Antibody Fv variants against UPF0235 protein Metlim_0128

The target is UPF0235 protein Metlim_0128 from Methanomicrobiaceae.

Target sequence: MNLEDAVFKSGTGITITLDVSPGSKKTQFPSGYNEWRKAILCRISAPPVDGKANKEIERAVSDFFSIPKRNVSIISGQTSSLKRVLIEGIEPDRAVELLKSSINK

Starting Fv, numbered sequentially along each chain: VH: EVQLVQSGAEVKKPGSSVKVSCKASGGNFRVQPISWVRQAPGQGLEWMGGIIPVIEQINYAQKFQGRVTITADESTSTAYMELSSLRSEDTAVYYCARLNDEDYATWIWGQGTLVTVSS VL: NFMLTQPHSVSESPGKTVTISCTRSSGSIDSDSLYWYQQRPGSAPTTVIYRGTERVSGVPDRFSGSIDSSSNSASLTISGLKTEDEADYYCQSEEVLEDISVFGGGTKLTVL

Here is the predicted structure of the unmutated complex.
Amino acid sequence: MNLEDAVFKSGTGITITLDVSPGSKKTQFPSGYNEWRKAILCRISAPPVDGKANKEIERAVSDFFSIPKRNVSIISGQTSSLKRVLIEGIEPDRAVELLKSSINK
Amino acid sequence: EVQLVQSGAEVKKPGSSVKVSCKASGGNFRVQPISWVRQAPGQGLEWMGGIIPVIEQINYAQKFQGRVTITADESTSTAYMELSSLRSEDTAVYYCARLNDEDYATWIWGQGTLVTVSS
Amino acid sequence: NFMLTQPHSVSESPGKTVTISCTRSSGSIDSDSLYWYQQRPGSAPTTVIYRGTERVSGVPDRFSGSIDSSSNSASLTISGLKTEDEADYYCQSEEVLEDISVFGGGTKLTVL
Repeated sequence: MNLEDAVFKSGTGITITLDVSPGSKKTQFPSGYNEWRKAILCRISAPPVDGKANKEIERAVSDFFSIPKRNVSIISGQTSSLKRVLIEGIEPDRAVELLKSSINK
Repeated sequence: EVQLVQSGAEVKKPGSSVKVSCKASGGNFRVQPISWVRQAPGQGLEWMGGIIPVIEQINYAQKFQGRVTITADESTSTAYMELSSLRSEDTAVYYCARLNDEDYATWIWGQGTLVTVSS
Repeated sequence: NFMLTQPHSVSESPGKTVTISCTRSSGSIDSDSLYWYQQRPGSAPTTVIYRGTERVSGVPDRFSGSIDSSSNSASLTISGLKTEDEADYYCQSEEVLEDISVFGGGTKLTVL
């Protein structure tokens, strides 16, 4: 599992690649890792294709990393299941450590 | 509400350069991609490139690689597109556009900037 | 990169149905990143379909979008044609991870 392939240093934070799946009763971030797509899995209740779903994702990522919501933004793939998310105020190594710990449970 | 206001029309000679500005008001300029699209008279829409300001990520259409430079200034919420080595075929209306961050379904377009290249 | 090919023009009578195709040259067509625009003379384009099939709020339900994977194409279908539907129509597709975009060549719709 090479989570590093989905986490990139960017300015004062990171970008991460997400693969978002609908149909969960509750939001899960992270919910796994897809090595073929090099993307961290995320589950949400709504289809991952509009502003409401995107706000749900941003909140879940914000809660997981303990980063203020204003510092978490979807920067590409706004209408796609495959998304890039900017998270300001965290270093790549710390983010990978947290993600690996959560996914390996 | 996001609005995009572009600089005024320009008349240029072949071989020169033009730099068009696009000032955003409203929305979150830092994190939203801004695209540049042109339309020659009677012709179709043509994507030139785009920028994601906060990460300084810039992508160009292959046709314009080497002639176009796209930049952004976060402090003024303004994007720029510079096209060099102008030819008469570059006569077009140049638009900036971005995805509406309220609905993620519609695009917001600037009013367009007419660039005329003639000798 | 890839190209999106549209017919140059289509025409049909009021009340009839027209379909405008948009064929992708390489790679699989992806509804998630596919838009249709309407453009009237002297105006910037306006979005009518997003995600290949979804109507923008306020667009009449006689506008519909579809994807055909076997022909690697998208279609805009306009039923019950009205004279106000006369415009230029463009498809657009994006590559999410590459952050690039491509427009189709555009289709002039004439309502006779």

All structures and outcomes here are computed predictions, not laboratory measurements.

1. VH I55→S is paired with VL R51→F. I55 grazes target S10, I75, R84 and L86, while R51 lies against target V49 and T79 and hydrogen-bonds to the T79 backbone. By the model, this variant is far less likely to bind than the start. No reliable pose emerges, so neither substitution can be singled out.

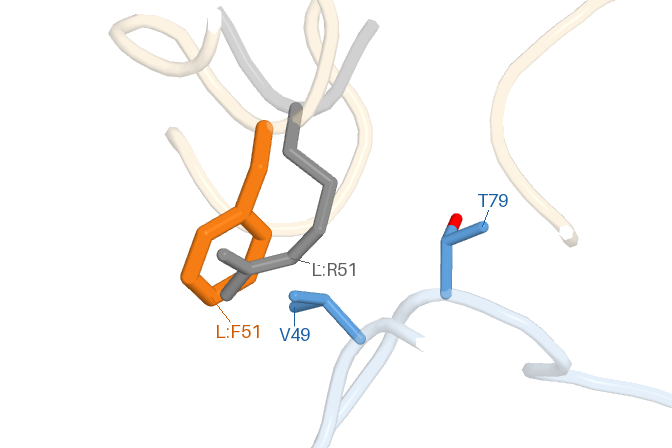
VL R51→F is shown with target V49 and T79, with the old side chain gray, the new one orange and target residues blue. Only one of the repeated predictions is pictured each time, with dashes for its possible hydrogen bonds; only those that persist from model to model count as bonds in the text.

2. VH I55→Y enlarges the same lightly engaged residue, and VL V96→I extends a side chain resting on target S76 and G77. The modelled interface deteriorates. Y55 meets target S10, T15 and I75, and I96 keeps valine's partners. Target R84 gains a backbone hydrogen bond from VL L97 but loses its packing with that residue and its bond to VH Q57, suggesting that added bulk unsettles this area.

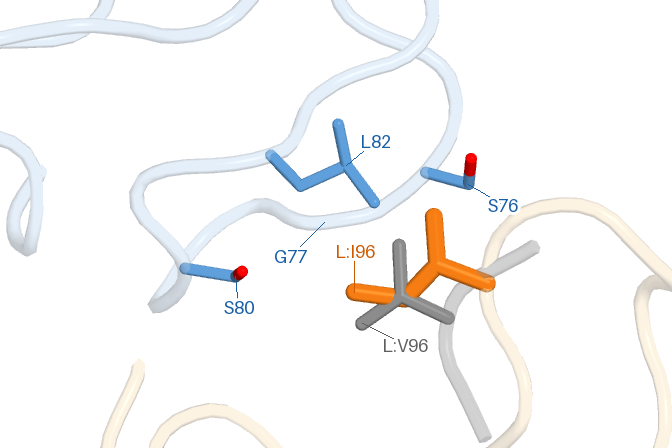
VL V96→I is shown with target S76, G77, S80 and L82.

3. VH V31→T adds a hydroxyl where CDR-H1 touches target S73. The substitution is predicted to be tolerated, and the start remains the current lead. Threonine keeps the contact, probably because its shape is close to valine's.

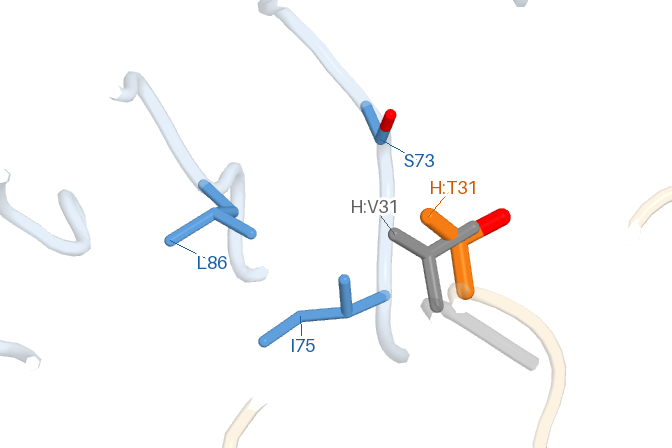
VH V31→T is shown with target S73, I75 and L86.

4. VH I55→V shortens the CDR-H2 residue near target I75 and L86, and VL R51→K replaces the arginine on target V49 and T79. The variant is level with the current lead by the score and is not kept. V55 settles against I75 and L86, while K51 retains only the T79 packing. The arginine's hydrogen bond therefore seems dispensable.

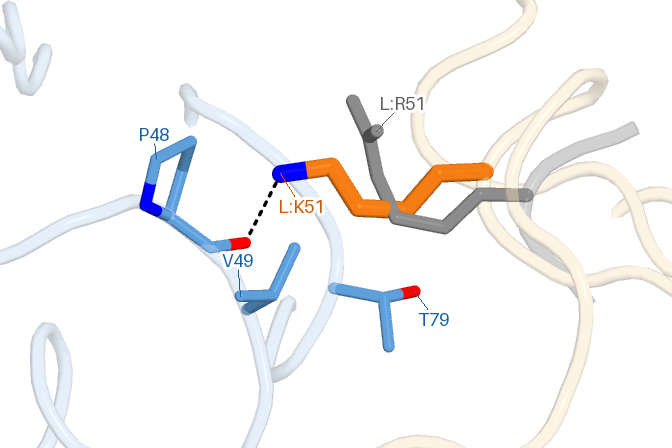
VL R51→K is shown with target P48, V49 and T79.

5. VH R30→I comes with VL L97→F. R30 forms a salt bridge with target E88, and L97 sits against target L82 and R84. The pair is predicted to be severely damaging, and the model cannot place the Fv with confidence. The missing charge, crowding by the ring, or both could be responsible.

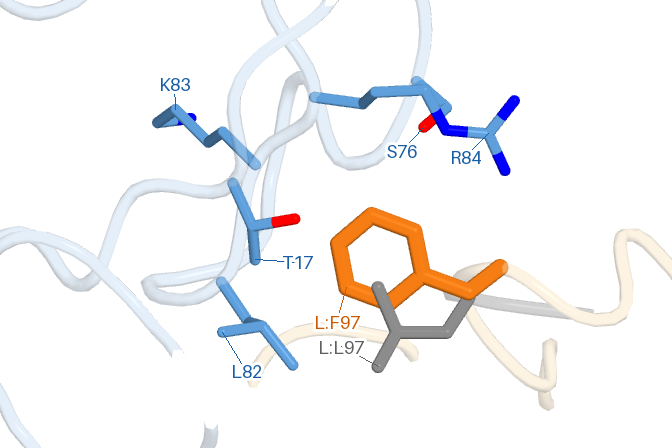
VL L97→F is shown with target T17, S76, L82, K83 and R84.

6. VH Q32→F is combined with VH A105→D. Q32 only brushes target Q78, and A105 in CDR-H3 has no steady partner. The modelled interface improves, and this variant becomes the current lead. F32 lies against Q78, while D105 stays unengaged. VH V31 and I55 close on target I75 and VH Y104 hydrogen-bonds to target N54, although VL R51 leaves target T79 and VH L99 leaves Q78. The ring plausibly offers Q78 a broader surface, but this variant alone cannot divide the credit.

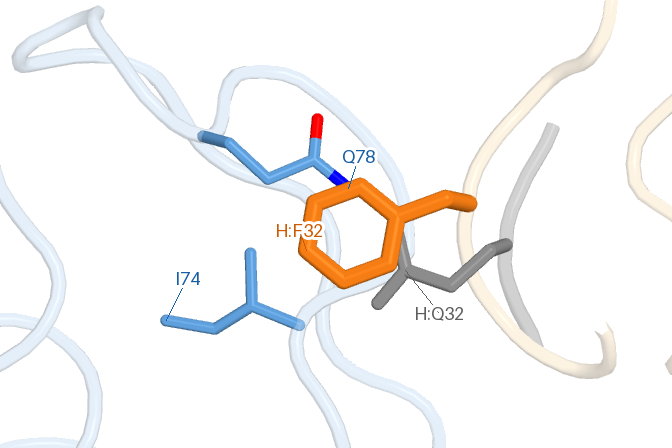
VH Q32→F is shown with target I74 and Q78.

7. VH Y104→V replaces a CDR-H3 ring that covers target D50, G51, Q78 and T79 and hydrogen-bonds to N54. By the model, binding is about as likely as before, so the current lead stands. Valine makes no lasting contact, but VH L99 returns to Q78 and VL D32 hydrogen-bonds to target S80 and the S81 backbone, which may compensate.

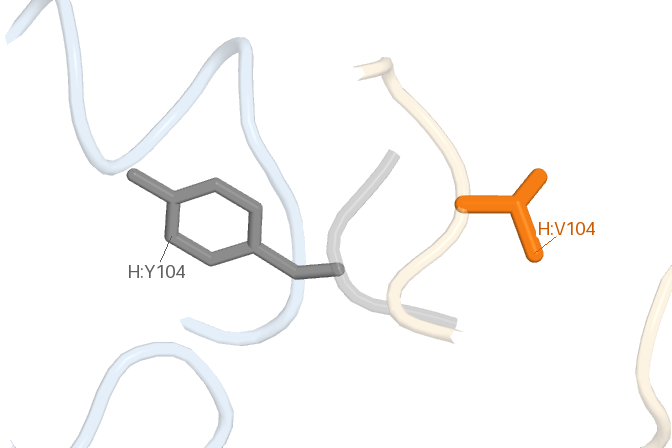
VH Y104→V is shown with the old binder laid onto the new pose.

8. VH I55→N accompanies VH Y104→W. I55 now rests on target I75 and L86, and Y104 spans target D50, G51, N54, Q78 and T79. The variant is far inferior by the score and yields no dependable pose. A polar amide may suit the hydrophobic patch poorly, or tryptophan may be too large; the two effects are not separated.

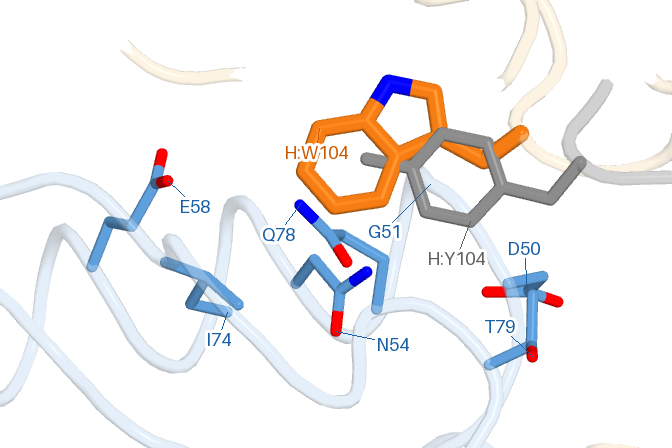
VH Y104→W is shown with target residues including D50, G51, N54, Q78 and T79.

9. VH V31→M lengthens the side chain lying on target S73 and I75. The modelled interface deteriorates sharply. Methionine keeps S73 but trades I75 for target L86, and VH Y104 loses its hydrogen bond to target N54 and its contact with T79. Since threonine is tolerated, this site appears to need a short, branched residue.

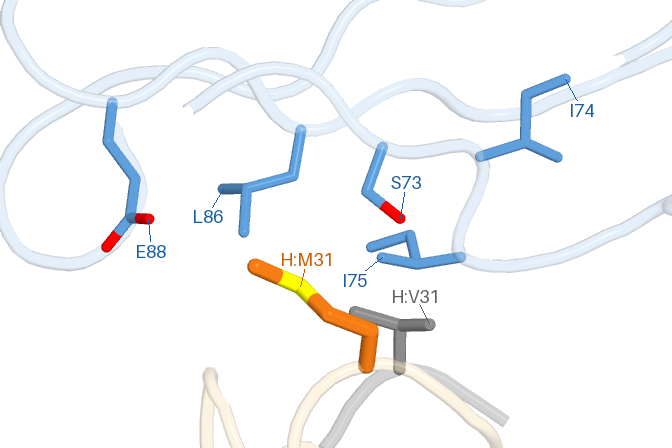
VH V31→M is shown with target S73, I74, I75, L86 and E88.

10. VH Y104→P and VH W107→I both alter CDR-H3. Y104 touches target D50, G51, N54, Q78 and T79, whereas W107 has no regular contact. The pair is predicted to be tolerated but is not carried forward. Proline still meets D50 and T79, VH P33 reaches target I75, and VH L99 reaches Q78. Neighbouring residues again seem to make up for the ring.

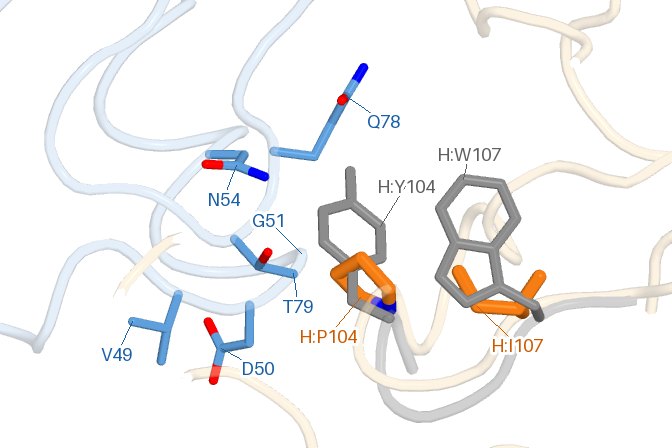
VH Y104→P and W107→I are shown with target residues including D50, G51, Q78 and T79.

11. VL L97→V and VL D99→T both alter CDR-L3. L97 leans on target L82, and D99 hydrogen-bonds to target S76 and forms a salt bridge with R84. By the model, the variant is less likely to bind. Both new residues only skim the target, so the likely cost is looser packing together with an unreplaced charge partner for R84.

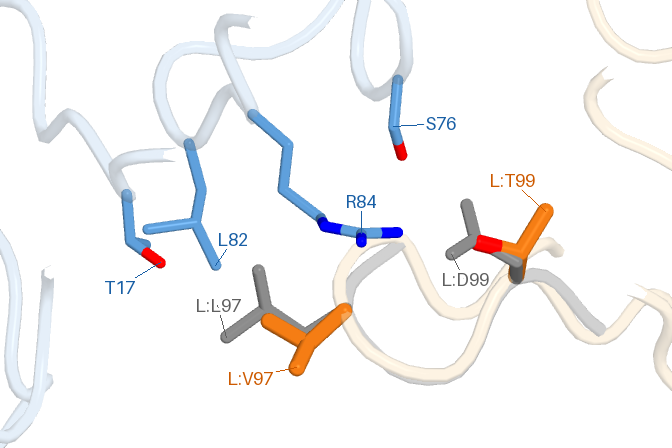
VL L97→V and D99→T are shown with target T17, S76, L82 and R84.

12. VH D105→A restores the starting residue at a position without steady target contact. The substitution is predicted to be advantageous and enters the current lead. Alanine is equally unengaged. VL R51 regains its hydrogen bond to the target T79 backbone, while those from VL D32 to T79 and VH Y104 to target N54 disappear, so the contacts do not explain the gain. Only VH Q32→F now differs from the start, which credits it with the improvement in variant 6.

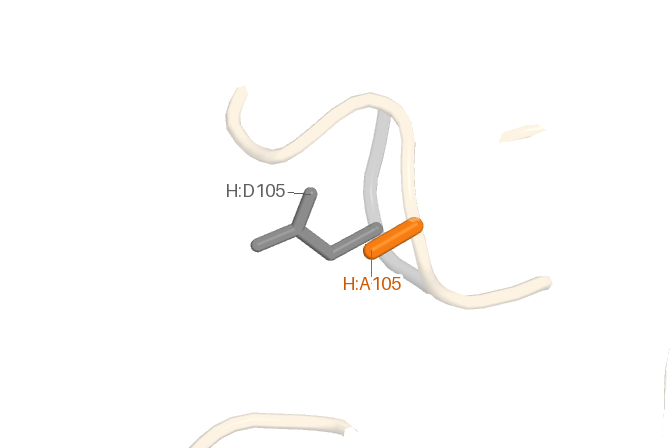
VH D105→A is shown with no target residue close enough to draw.

13. VH V31→T is paired with VH Y104→F. V31 touches target S73 and I75 and makes a backbone hydrogen bond to Q78, while Y104 covers target D50, G51, Q78 and T79. The modelled interface holds about steady, and neither substitution is kept. Both new residues preserve those contacts, though VL R51 loses its bond to T79. Shape seems to matter more than a hydroxyl at these sites.

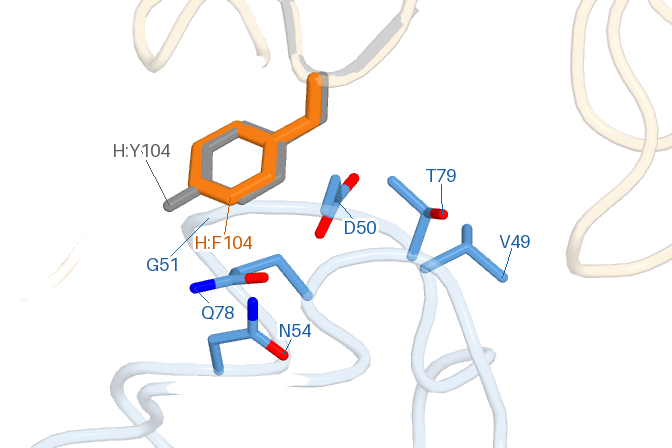
VH Y104→F is shown with target residues including D50, G51, Q78 and T79.

14. VH Q57→E puts a charge on the CDR-H2 residue that hydrogen-bonds to target R84. The variant is comparable by the score, leaving the current lead in place. The hydrogen bond becomes a salt bridge, which may add little because VL D99 already pairs with the same arginine.

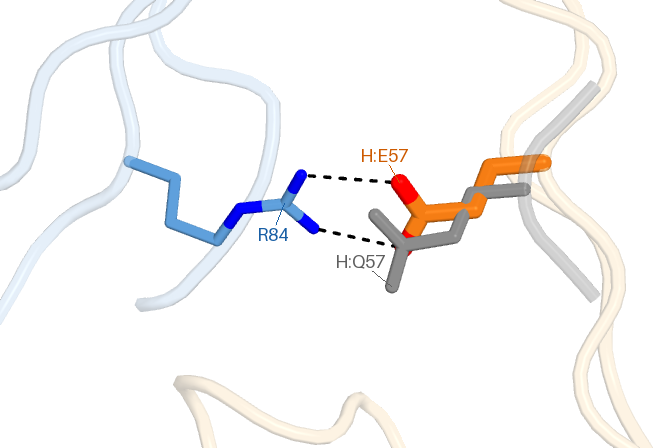
VH Q57→E is shown with target R84.

15. VH W107→M replaces a large ring that has no consistent target contact. The substitution is predicted to be tolerated and is not retained. Methionine also stays clear of the target, suggesting that this position contributes little to the interface.

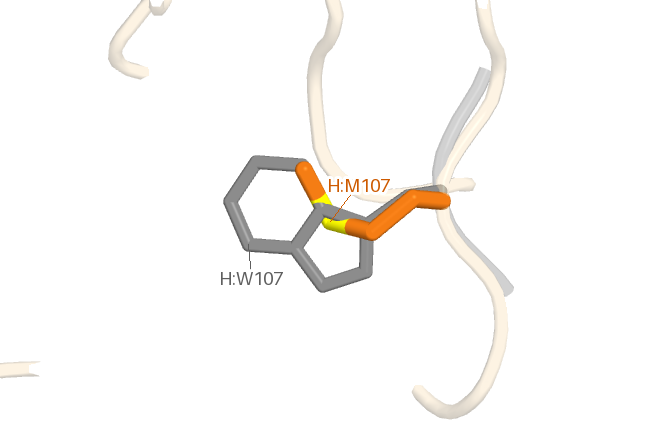
VH W107→M is shown with no target residue close enough to draw.

16. VH Q57→E is combined with VL D99→I. Q57 hydrogen-bonds to target R84, while D99 pairs with the charge of R84 and bonds to target S76. The variant is superior by the score and becomes the current lead. E57 takes over the salt bridge, and I99 has no stable contact. VL V96 gains packing against target L82, and VL L97 gains packing and a backbone hydrogen bond with R84. Because Q57→E alone is neutral, the gain depends on D99→I, possibly in concert with it. Moving the acid to VH may free CDR-L3 to settle against the target strand.

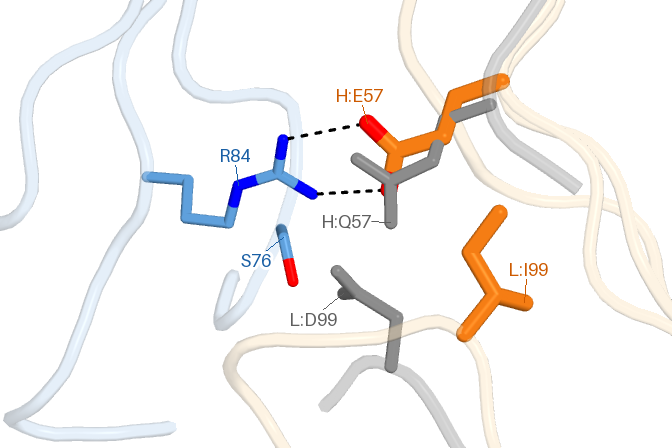
VL D99→I and VH Q57→E are shown with target S76 and R84.

17. VH R30→G comes with VH Y104→R. R30 pairs with target E88, and Y104 lies across target D50, G51, Q78 and T79. The combination is predicted to be severely damaging. R104 keeps G51 and Q78 and forms a salt bridge with target E58, but G30 has no steady partner, and VH V31 and I55 both leave target I75. As in variant 5, losing the E88 bridge is a plausible cause, though neither variant isolates it.

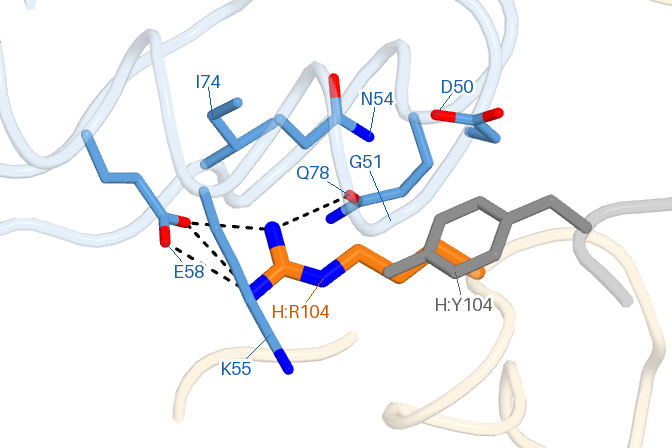
VH Y104→R is shown with target residues including G51, N54, E58 and Q78.

The best design overall is variant 16, carrying VH Q32→F, VH Q57→E and VL D99→I. By the model, it is far more likely to bind than the start, and its interface is predicted with confidence.

Final Fv: VH: EVQLVQSGAEVKKPGSSVKVSCKASGGNFRVFPISWVRQAPGQGLEWMGGIIPVIEEINYAQKFQGRVTITADESTSTAYMELSSLRSEDTAVYYCARLNDEDYATWIWGQGTLVTVSS VL: NFMLTQPHSVSESPGKTVTISCTRSSGSIDSDSLYWYQQRPGSAPTTVIYRGTERVSGVPDRFSGSIDSSSNSASLTISGLKTEDEADYYCQSEEVLEIISVFGGGTKLTVL

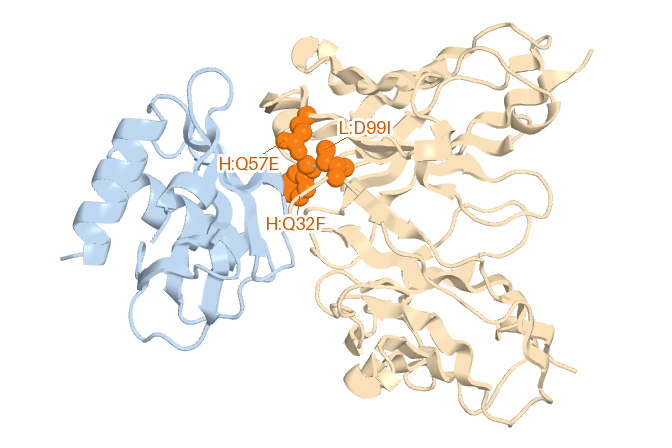
The final complex is shown with the target pale blue, the binder pale orange and the side chains that differ from the start as orange spheres.

Against this target, the predictions favor compact side chains over the strand residues S73, I75 and L86: valine or threonine at VH 31, and isoleucine or valine at VH 55, alongside VH I52 and V54. They favor phenylalanine at VH 32 against target Q78, and probably arginine at VH 30 opposite target E88. Target R84 is best served by glutamate at VH 57 combined with isoleucine at VL 99, leaving VL V96 and L97 against target L82. VH 104 accepts tyrosine, phenylalanine, valine or proline despite its broad footprint.

The predictions disfavor methionine at VH 31 and aspartate at VH 105. Less certainly, since these occur only in pairs, they also disfavor removing VH R30, polar or bulky residues at VH 55, tryptophan or arginine at VH 104, and resizing VL L97.